# Designing an antibody Fv against a Halobacteriovorax protein

The target was a C-type lysozyme inhibitor domain-containing protein from unclassified Halobacteriovorax, or possibly one domain of it.

Target sequence: MTLLLALVSSISISAREFNCNIKMNGEEVHNTSFKVSAGESIKFADSPSLKFYLKSMKDDKFELQAYDVEKASRTYAIGKVRESGDILNYTLWTRSALIESECLLK

Starting Fv, with its heavy chain (HC) and light chain (LC) each numbered sequentially: VH: QVQLQQSGAELVKPGASVKLSCTPSGFSFTEYFIQWVKQRPEQGLEWIGRILPYNGYTKYDPKFQGKATITADTSSNTAYLQLSSLTSEDTAVYYCASMEIRKGFGSGFDYWGQGTTVTVSS VL: DIEMTQSPSSLGVSVGEKVTMSCKSSQNLLSSSSNRNYLAWYQQKPGQSPKLLIYWASTRESGVPDRFTGTGSGTDFTLTISSVKAEDLAVYYCQQSRKTPYTFGAGTKLELK

The two are predicted to dock like this:
């Protein structure tokens, strides 16, 4: 019990803080900050049609994912984000929309 | 070489409408926002609005809603600004300008047309 | 709307002088998601269209001479010309693109003495 709680706390201590935005057709529609622990996936935006996630992976890799509820489809960008000021960018360009998201490591 | 070619000067009567054009060359039209800016003599610059030509999405300064209509025709690589119900307040130089999507947010208006003078006289 | 206040409204200088001009915004132009200030500077020479000089407060547009320097963050910004040339006669505008509607300052007119 005690050792298990210490391991959970250790994971939380190693969390990385991000600021993420979403733009639609060049206009910012969402901006938030949150922490991501190793191996964790955080939903940072939640709308009826689109959900956005940032997932911590091995070797300083992160996955920025958009889930389209109506199509039941996932699109994503993966990249290494190692130092304060590094940015992971996601772009989806369709006939009806330009959707962009940037996640900045603080 | 990037250039934005605008249509020629307009002399129009109050109450009329005018449609100005902006034709870029030297870049893929659908990879830029096209901005429209008004400048009256001895006065500053006023942003009217923008269009993303790829999907036709527009955004306007509320002051110009009902006055201005921004459109684009990707087959002719031309953006348009239509001004309706013209008054003396609409006498100005009108610029189109580009903002590159891939350069990133806040990257400024990197290319400007030569401007089109609209004169509204009774 | 974000108001942009430039000062001075005009400035008389001699060739070779260092010049500074101020731009203040009514709201913070720093984007926390990109760590960039969405502030641009434009030069408009008599009879010409505006020309982009500086974006993100301090990044020189390609082809702009290094005598032009932008500084500042948040709400307070400065454009500096380290050694003015006769060709720098113009009105200089700052512009925010943090929030629509995009807005310009009233300009600073640079005149030679």
């Amino acid at each position: 019990m005690t050792l298990l709680l210490a391991l959970v706390s250790s994971i939380s201590i190693s969390a990385r803080e991000f600021n993420c935005n979403i733009k639609m057709n060049g206009e910012e529609v969402h901006n938030t900050s949150f922490k991501v622990s190793a191996g964790e996936s955080i939903k940072f935006a939640d709308s009826p049609s689109l959900k956005f996630y940032l997932k911590s992976m091995k070797d300083d890799k992160f996955e920025l994912q958009a889930y389209d509820v109506e199509k039941a489809s996932r699109t994503y960008a993966i990249g290494k984000v190692r130092e304060s000021g590094d940015i992971l960018n996601y772009t989806l360009w369709t006939r009806s929309a330009l959707i962009e998201s940037e996640c900045l490591l603080k | 070489q990037v250039q934005l070619q605008q249509s020629g000067a307009e002399l129009v009567k109050p109450g009329a409408s005018v449609k100005l054009s902006c034709t870029p060359s030297g870049f893929s039209f659908t990879e830029y926002f096209i901005q429209w800016v008004k400048q009256r003599p001895e006065q500053g610059l006023e942003w009217i609005g923008r269009i993303l030509p790829y999907n036709g999405y527009t955004k306007y300064d509320p002051k110009f809603q009902g006055k201005a209509t921004i459109t684009a025709d990707t087959s002719s690589n031309t953006a348009y600004l239509q001004l309706s119900s013209l008054t003396s307040e609409d006498t100005a130089v009108y610029y189109c300008a580009s903002m590159e999507i891939r350069k990133g947010f806040g990257s400024g208006f990197d290319y400007w047309g030569q401007g089109t003078t609209v004169t509204v006289s009774s | 709307d974000i108001e942009m206040t430039q000062s001075p409204s005009s400035l008389g200088v001699s060739v070779g002088e260092k010049v500074t001009m101020s731009c203040k915004s009514s709201q913070n132009l720093l984007s926390s998601s990109s760590n960039r200030n969405y502030l641009a500077w434009y030069q408009q020479k008599p009879g010409q269209s505006p020309k982009l000089l500086i974006y993100w407060a301090s990044t020189r547009e390609s082809g702009v001479p290094d005598r032009f320097t932008g500084t500042g963050s948040g709400t307070d910004f400065t454009l500096t010309i380290s050694s003015v040339k006769a060709e720098d006669l113009a009105v200089y505008y700052c512009q925010q693109s943090r929030k629509t509607p995009y807005t310009f300052g009233a300009g600073t007119k640079l005149e030679l003495k």

All the structures here were modeled, so please take every effect on binding as a prediction rather than a measurement.

## 1. HC p.Phe105Leu + LC p.Ser34Asp

As a result of HC p.Phe105Leu + LC p.Ser34Asp, predicted affinity decreased. The pair trimmed an aromatic side chain in CDR-H3 and added a negative charge to CDR-L1. Neither this Fv nor the starting one could be placed reliably on the target, so contacts offered no explanation. The starting Fv remained our working design, the best so far and the base for further substitutions.

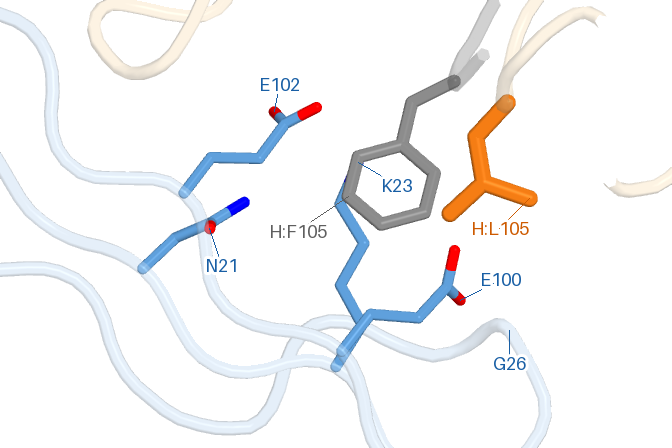
HC p.Phe105Leu is shown with target Asn21, Lys23, Gly26, Glu100 and Glu102, the old side chain in gray, the new in orange and the target residues in blue. Here and below, any dashes link polar atoms that lie close in one sampled model; only those that persist from model to model count as bonds in the text.

## 2. HC p.Leu52Gly + LC p.Ser32Asp

HC p.Leu52Gly + LC p.Ser32Asp weakened predicted binding. Glycine removed a hydrophobic side chain from CDR-H2, while aspartate made CDR-L1 more acidic. The binding mode was still uncertain, leaving no contacts to interpret, and the pair was dropped.

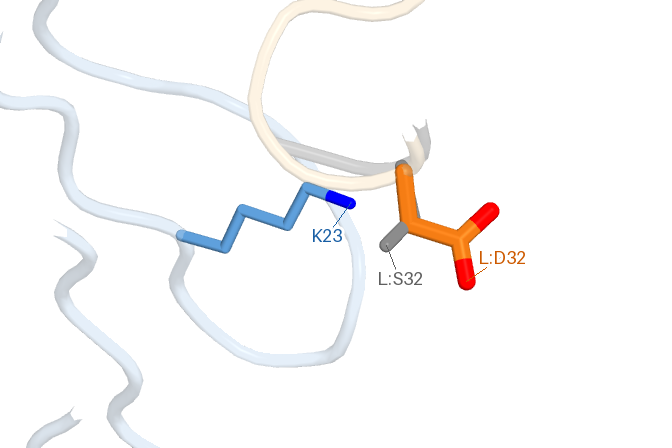
LC p.Ser32Asp is shown with target Lys23, the old binder superimposed on the new pose.

## 3. HC p.Tyr54Phe + LC p.Asn35Gly

There was reason to expect that HC p.Tyr54Phe + LC p.Asn35Gly made binding stronger. We now had a credible complex to look at. HC Phe54, in CDR-H2, lay against target Trp93, while LC Gly35, in CDR-L1, just grazed target Leu104.

Shedding the tyrosine hydroxyl may have suited a nonpolar neighbor like tryptophan, and glycine may have given its loop room to settle. We could not divide the credit, and both entered the working design.

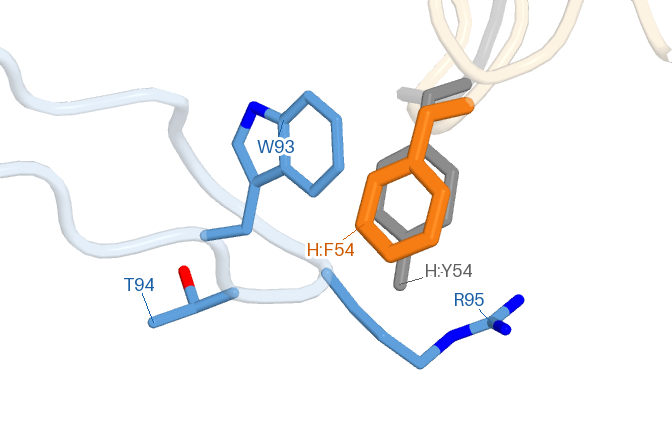
HC p.Tyr54Phe is shown with target Trp93, Thr94 and Arg95.

## 4. HC p.Phe54Leu + LC p.Ser32Tyr

For HC p.Phe54Leu + LC p.Ser32Tyr, we expected weaker binding than the working design's. HC Phe54 had rested on target Trp93, and LC Ser32 had hydrogen-bonded to target Asn19. With both replaced, the placement became uncertain again. Leucine lacks a flat ring and tyrosine is far bulkier than serine, so either could have been responsible. We kept neither.

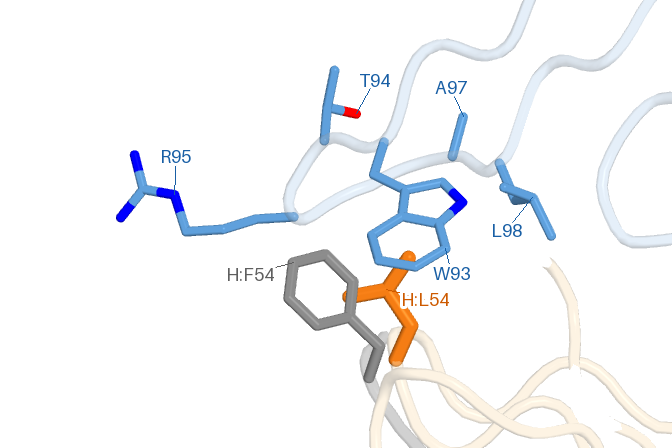
HC p.Phe54Leu is shown with target Trp93, Thr94, Arg95, Ala97 and Leu98.

## 5. HC p.Phe33Asn

The predicted change in binding for HC p.Phe33Asn was a large decrease. This CDR-H1 phenylalanine had leaned on target Asn25 and Leu98, and the asparagine variant found no dependable orientation. A small polar amide probably could not replace the ring's broad nonpolar surface. Phenylalanine stayed.

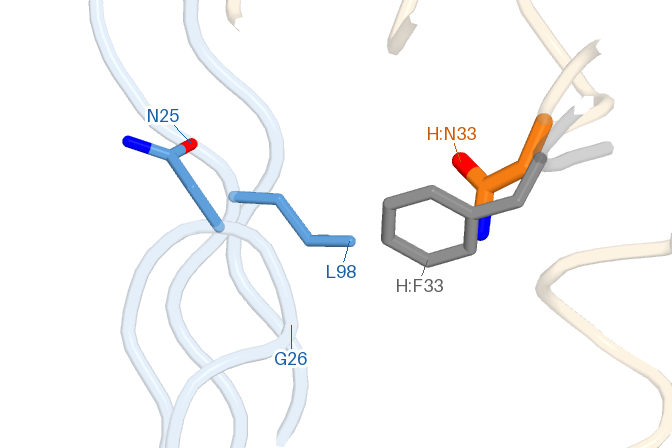
HC p.Phe33Asn is shown with target Asn25, Gly26 and Leu98.

## 6. LC p.Ser32Glu

Against the target, the LC p.Ser32Glu variant was predicted to perform about on par with the working design. Serine had hydrogen-bonded to Asn19, on a target strand, whereas glutamate simply lay against it. The longer side chain's contact may have roughly offset the missing bond. The working design kept its serine.

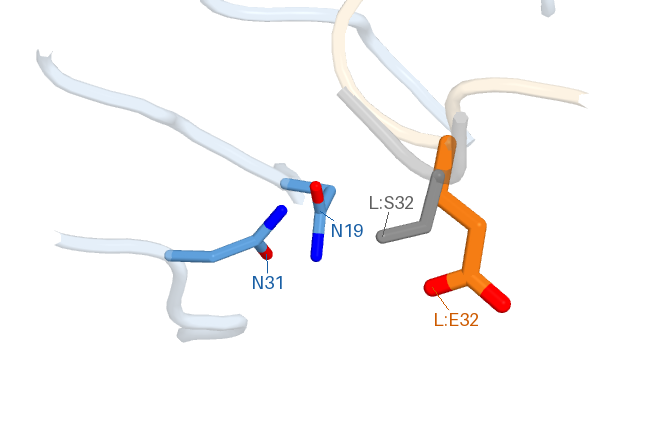
LC p.Ser32Glu is shown with target Asn19 and Asn31.

## 7. HC p.Arg50Asn + LC p.Ser34Ile

With HC p.Arg50Asn + LC p.Ser34Ile, predicted affinity fell sharply. HC Arg50, in CDR-H2, had formed a salt bridge with target Glu27, while LC Ser34 had only brushed target Ile87, Glu102 and Leu104. The variant had no well-defined position on the target.

Asparagine is short and neutral, so losing the salt bridge was a plausible cause, though the branched isoleucine might also have crowded its neighbors. Both were discarded.

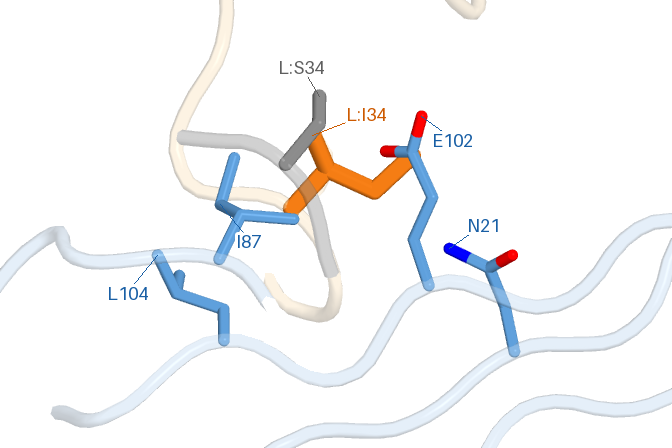
LC p.Ser34Ile is shown with target Asn21, Ile87, Glu102 and Leu104.

## 8. HC p.Phe29Ile + HC p.Lys59Arg

HC p.Phe29Ile + HC p.Lys59Arg greatly improved predicted binding. Position 29, in CDR-H1, made no lasting contact with the target before or after. In CDR-H2, lysine had merely rested against target Glu27, and arginine added a salt bridge. Its broad guanidinium group is well suited to pairing with a carboxylate.

The surroundings shifted too. HC Arg50 gained a hydrogen bond to the backbone of target Gly26, HC Phe54 reached target Ala97, and HC Asn55 met target Ser96. Meanwhile, HC Glu31 eased away from target Trp93, and HC Phe33 left target Leu98. The salt bridge was an appealing explanation, but isoleucine could have helped by reshaping its loop. We carried both forward.

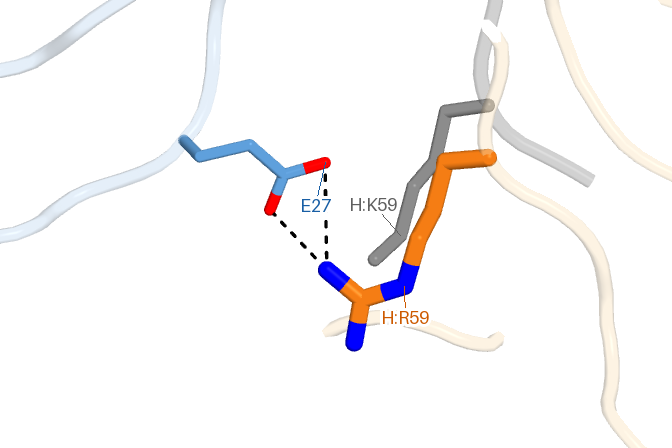
HC p.Lys59Arg is shown with target Glu27.

## 9. LC p.Ser32Gln + LC p.Ser33Trp

We had reason to expect that LC p.Ser32Gln + LC p.Ser33Trp made binding much weaker. LC Ser32 had both touched and hydrogen-bonded to target Asn19, whereas glutamine bonded to it through its own backbone. LC Ser33 had sat against target Cys20 and Asn21. Tryptophan kept those neighbors, spread to target Asn19, Asn31 and Thr32, and hydrogen-bonded to target Glu28.

So here was a wider footprint with a poorer prediction, which the contacts alone did not explain. Perhaps the large ring fitted this polar surface awkwardly. The pair was set aside.

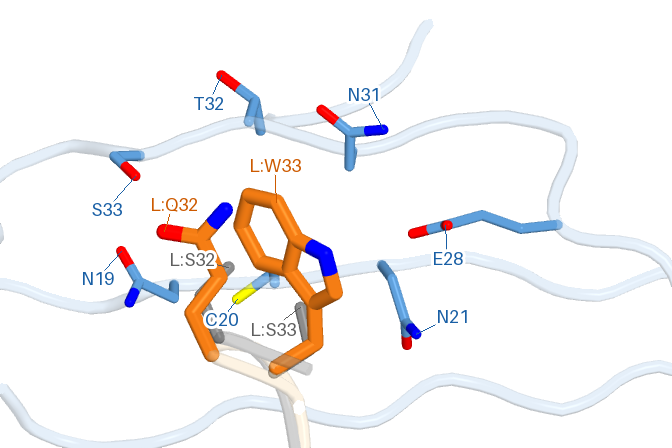
LC p.Ser32Gln + LC p.Ser33Trp is shown with target Asn19, Cys20, Asn21, Glu28, Asn31 and Thr32.

## 10. LC p.Ser32Glu

For LC p.Ser32Glu, this time around, we expected stronger binding than the working design's. As in design 6, glutamate gave up serine's hydrogen bond while staying against target Asn19. Now, however, the neighboring LC Ser33 gained a hydrogen bond to that asparagine and a contact with target Glu102.

The benefit may therefore have come through the neighbor. Notice that the same substitution had been neutral before the HC changes of design 8, suggesting that its value depended on context. It joined the working design.

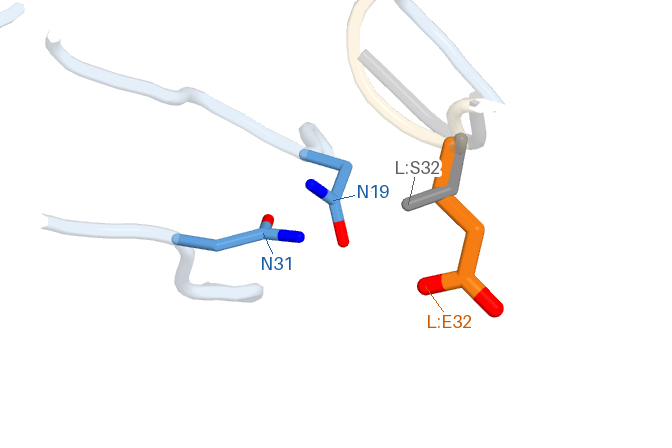
LC p.Ser32Glu is shown with target Asn19 and Asn31.

## 11. HC p.Phe54Val + HC p.Phe105Arg

The computed effect of HC p.Phe54Val + HC p.Phe105Arg was a steep drop in binding. HC Phe54 had covered target Trp93, Arg95, Ala97 and Leu98, and HC Phe105 had lain across target Lys23 and Gly26. Without the two rings, no trustworthy complex emerged. Valine was probably too small to span its patch, and arginine may have been repelled by the target lysine. The effects could not be separated, and both phenylalanines stayed.

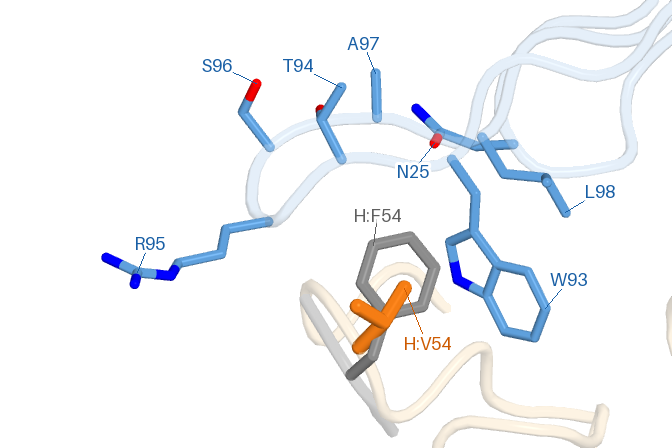
HC p.Phe54Val is shown with target Asn25, Trp93, Arg95, Ala97 and Leu98.

## 12. HC p.Phe105Leu

On its own, HC p.Phe105Leu was predicted to perform far worse against the target than the working design. Leucine touched the same target residues, Lys23 and Gly26, so the contacts did not reveal why. A flat ring may fit better over a glycine backbone and a lysine's hydrocarbon stem, a reading consistent with designs 1 and 11. We retained phenylalanine.

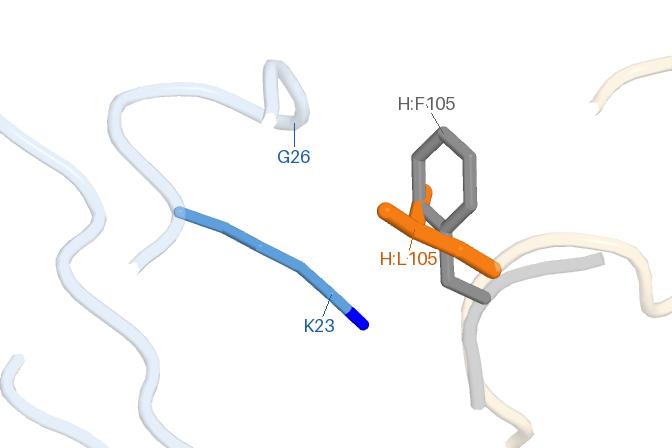
HC p.Phe105Leu is shown with target Lys23 and Gly26.

## 13. HC p.Glu31Leu + LC p.Ser33Met

Following HC p.Glu31Leu + LC p.Ser33Met, modeled affinity decreased steeply. HC Glu31, in CDR-H1, had only skimmed target Trp93. LC Ser33 had been much busier, hydrogen-bonding to target Asn19, Asn31 and the backbone of Asn21, and nestling against target Cys20, Asn21 and Glu102.

The variant could not be positioned with any certainty. Methionine has no hydroxyl and needs more room, making it the likelier cause, although leucine was never tested alone. Neither was kept.

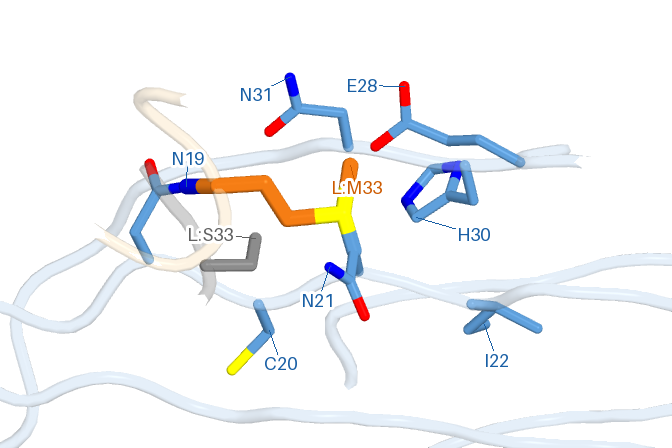
LC p.Ser33Met is shown with target Asn19, Cys20, Asn21, Glu28 and Asn31.

## 14. HC p.Thr30Arg + HC p.Met99Thr

HC p.Thr30Arg + HC p.Met99Thr strengthened predicted binding. Position 30, in CDR-H1, made only glancing contact with target Trp93 as either residue, and position 99, in CDR-H3, had no persistent target contact. HC Phe33 even lost its contact with target Asn25. These contacts did not account for the gain, which may have involved loop shape or overall charge. Both substitutions were adopted.

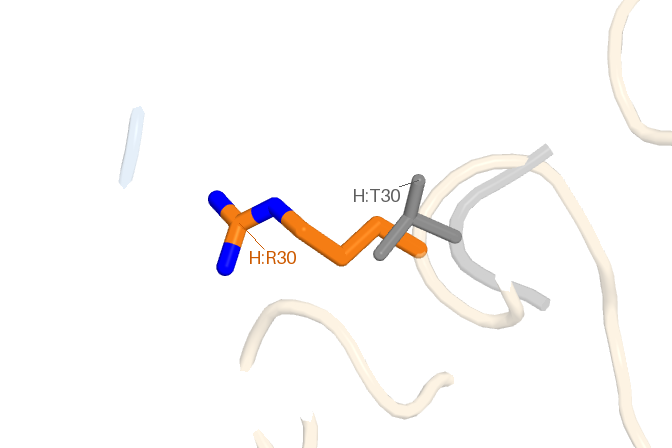
HC p.Thr30Arg is shown with no target residue near enough to be drawn.

## What this target wanted from a binder

Design 14 was the best overall, with a confidently modeled interface and far better predicted binding than the starting Fv. It combined the substitutions from designs 3, 8, 10 and 14.

Final sequence: VH: QVQLQQSGAELVKPGASVKLSCTPSGFSIREYFIQWVKQRPEQGLEWIGRILPFNGYTRYDPKFQGKATITADTSSNTAYLQLSSLTSEDTAVYYCASTEIRKGFGSGFDYWGQGTTVTVSS VL: DIEMTQSPSSLGVSVGEKVTMSCKSSQNLLSESSGRNYLAWYQQKPGQSPKLLIYWASTRESGVPDRFTGTGSGTDFTLTISSVKAEDLAVYYCQQSRKTPYTFGAGTKLELK

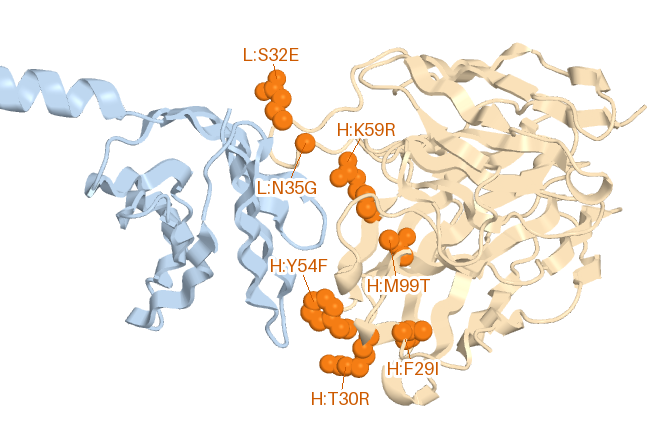
The whole final complex is shown with the target in pale blue, the binder in pale orange and side chains that differ from the start as orange spheres.

The predictions favored aromatic rings at HC 33 and HC 105, beside target Gly26, where single substitutions were very costly. They also favored phenylalanine at HC 54, on the target patch around Trp93 and Leu98, though that evidence came from pairs. HC Ile101 and Arg102 shared this patch, while HC Leu52, Asn55 and Tyr57 surrounded target Asn25.

For the target's acidic residues, the models favored arginine: HC 50 and HC 59 paired with Glu27, and LC 98 with Glu28, although LC 98 was never varied. Along the target strand from Asn19 to Asn21, they preferred a small hydrogen-bonding serine at LC 33, with glutamate at LC 32 helping in the later background.

The predictions argued against shrinking the interface phenylalanines and, on paired evidence, against neutralizing HC Arg50 or putting bulk at LC 33. Touching more of this target did not by itself mean stronger predicted binding.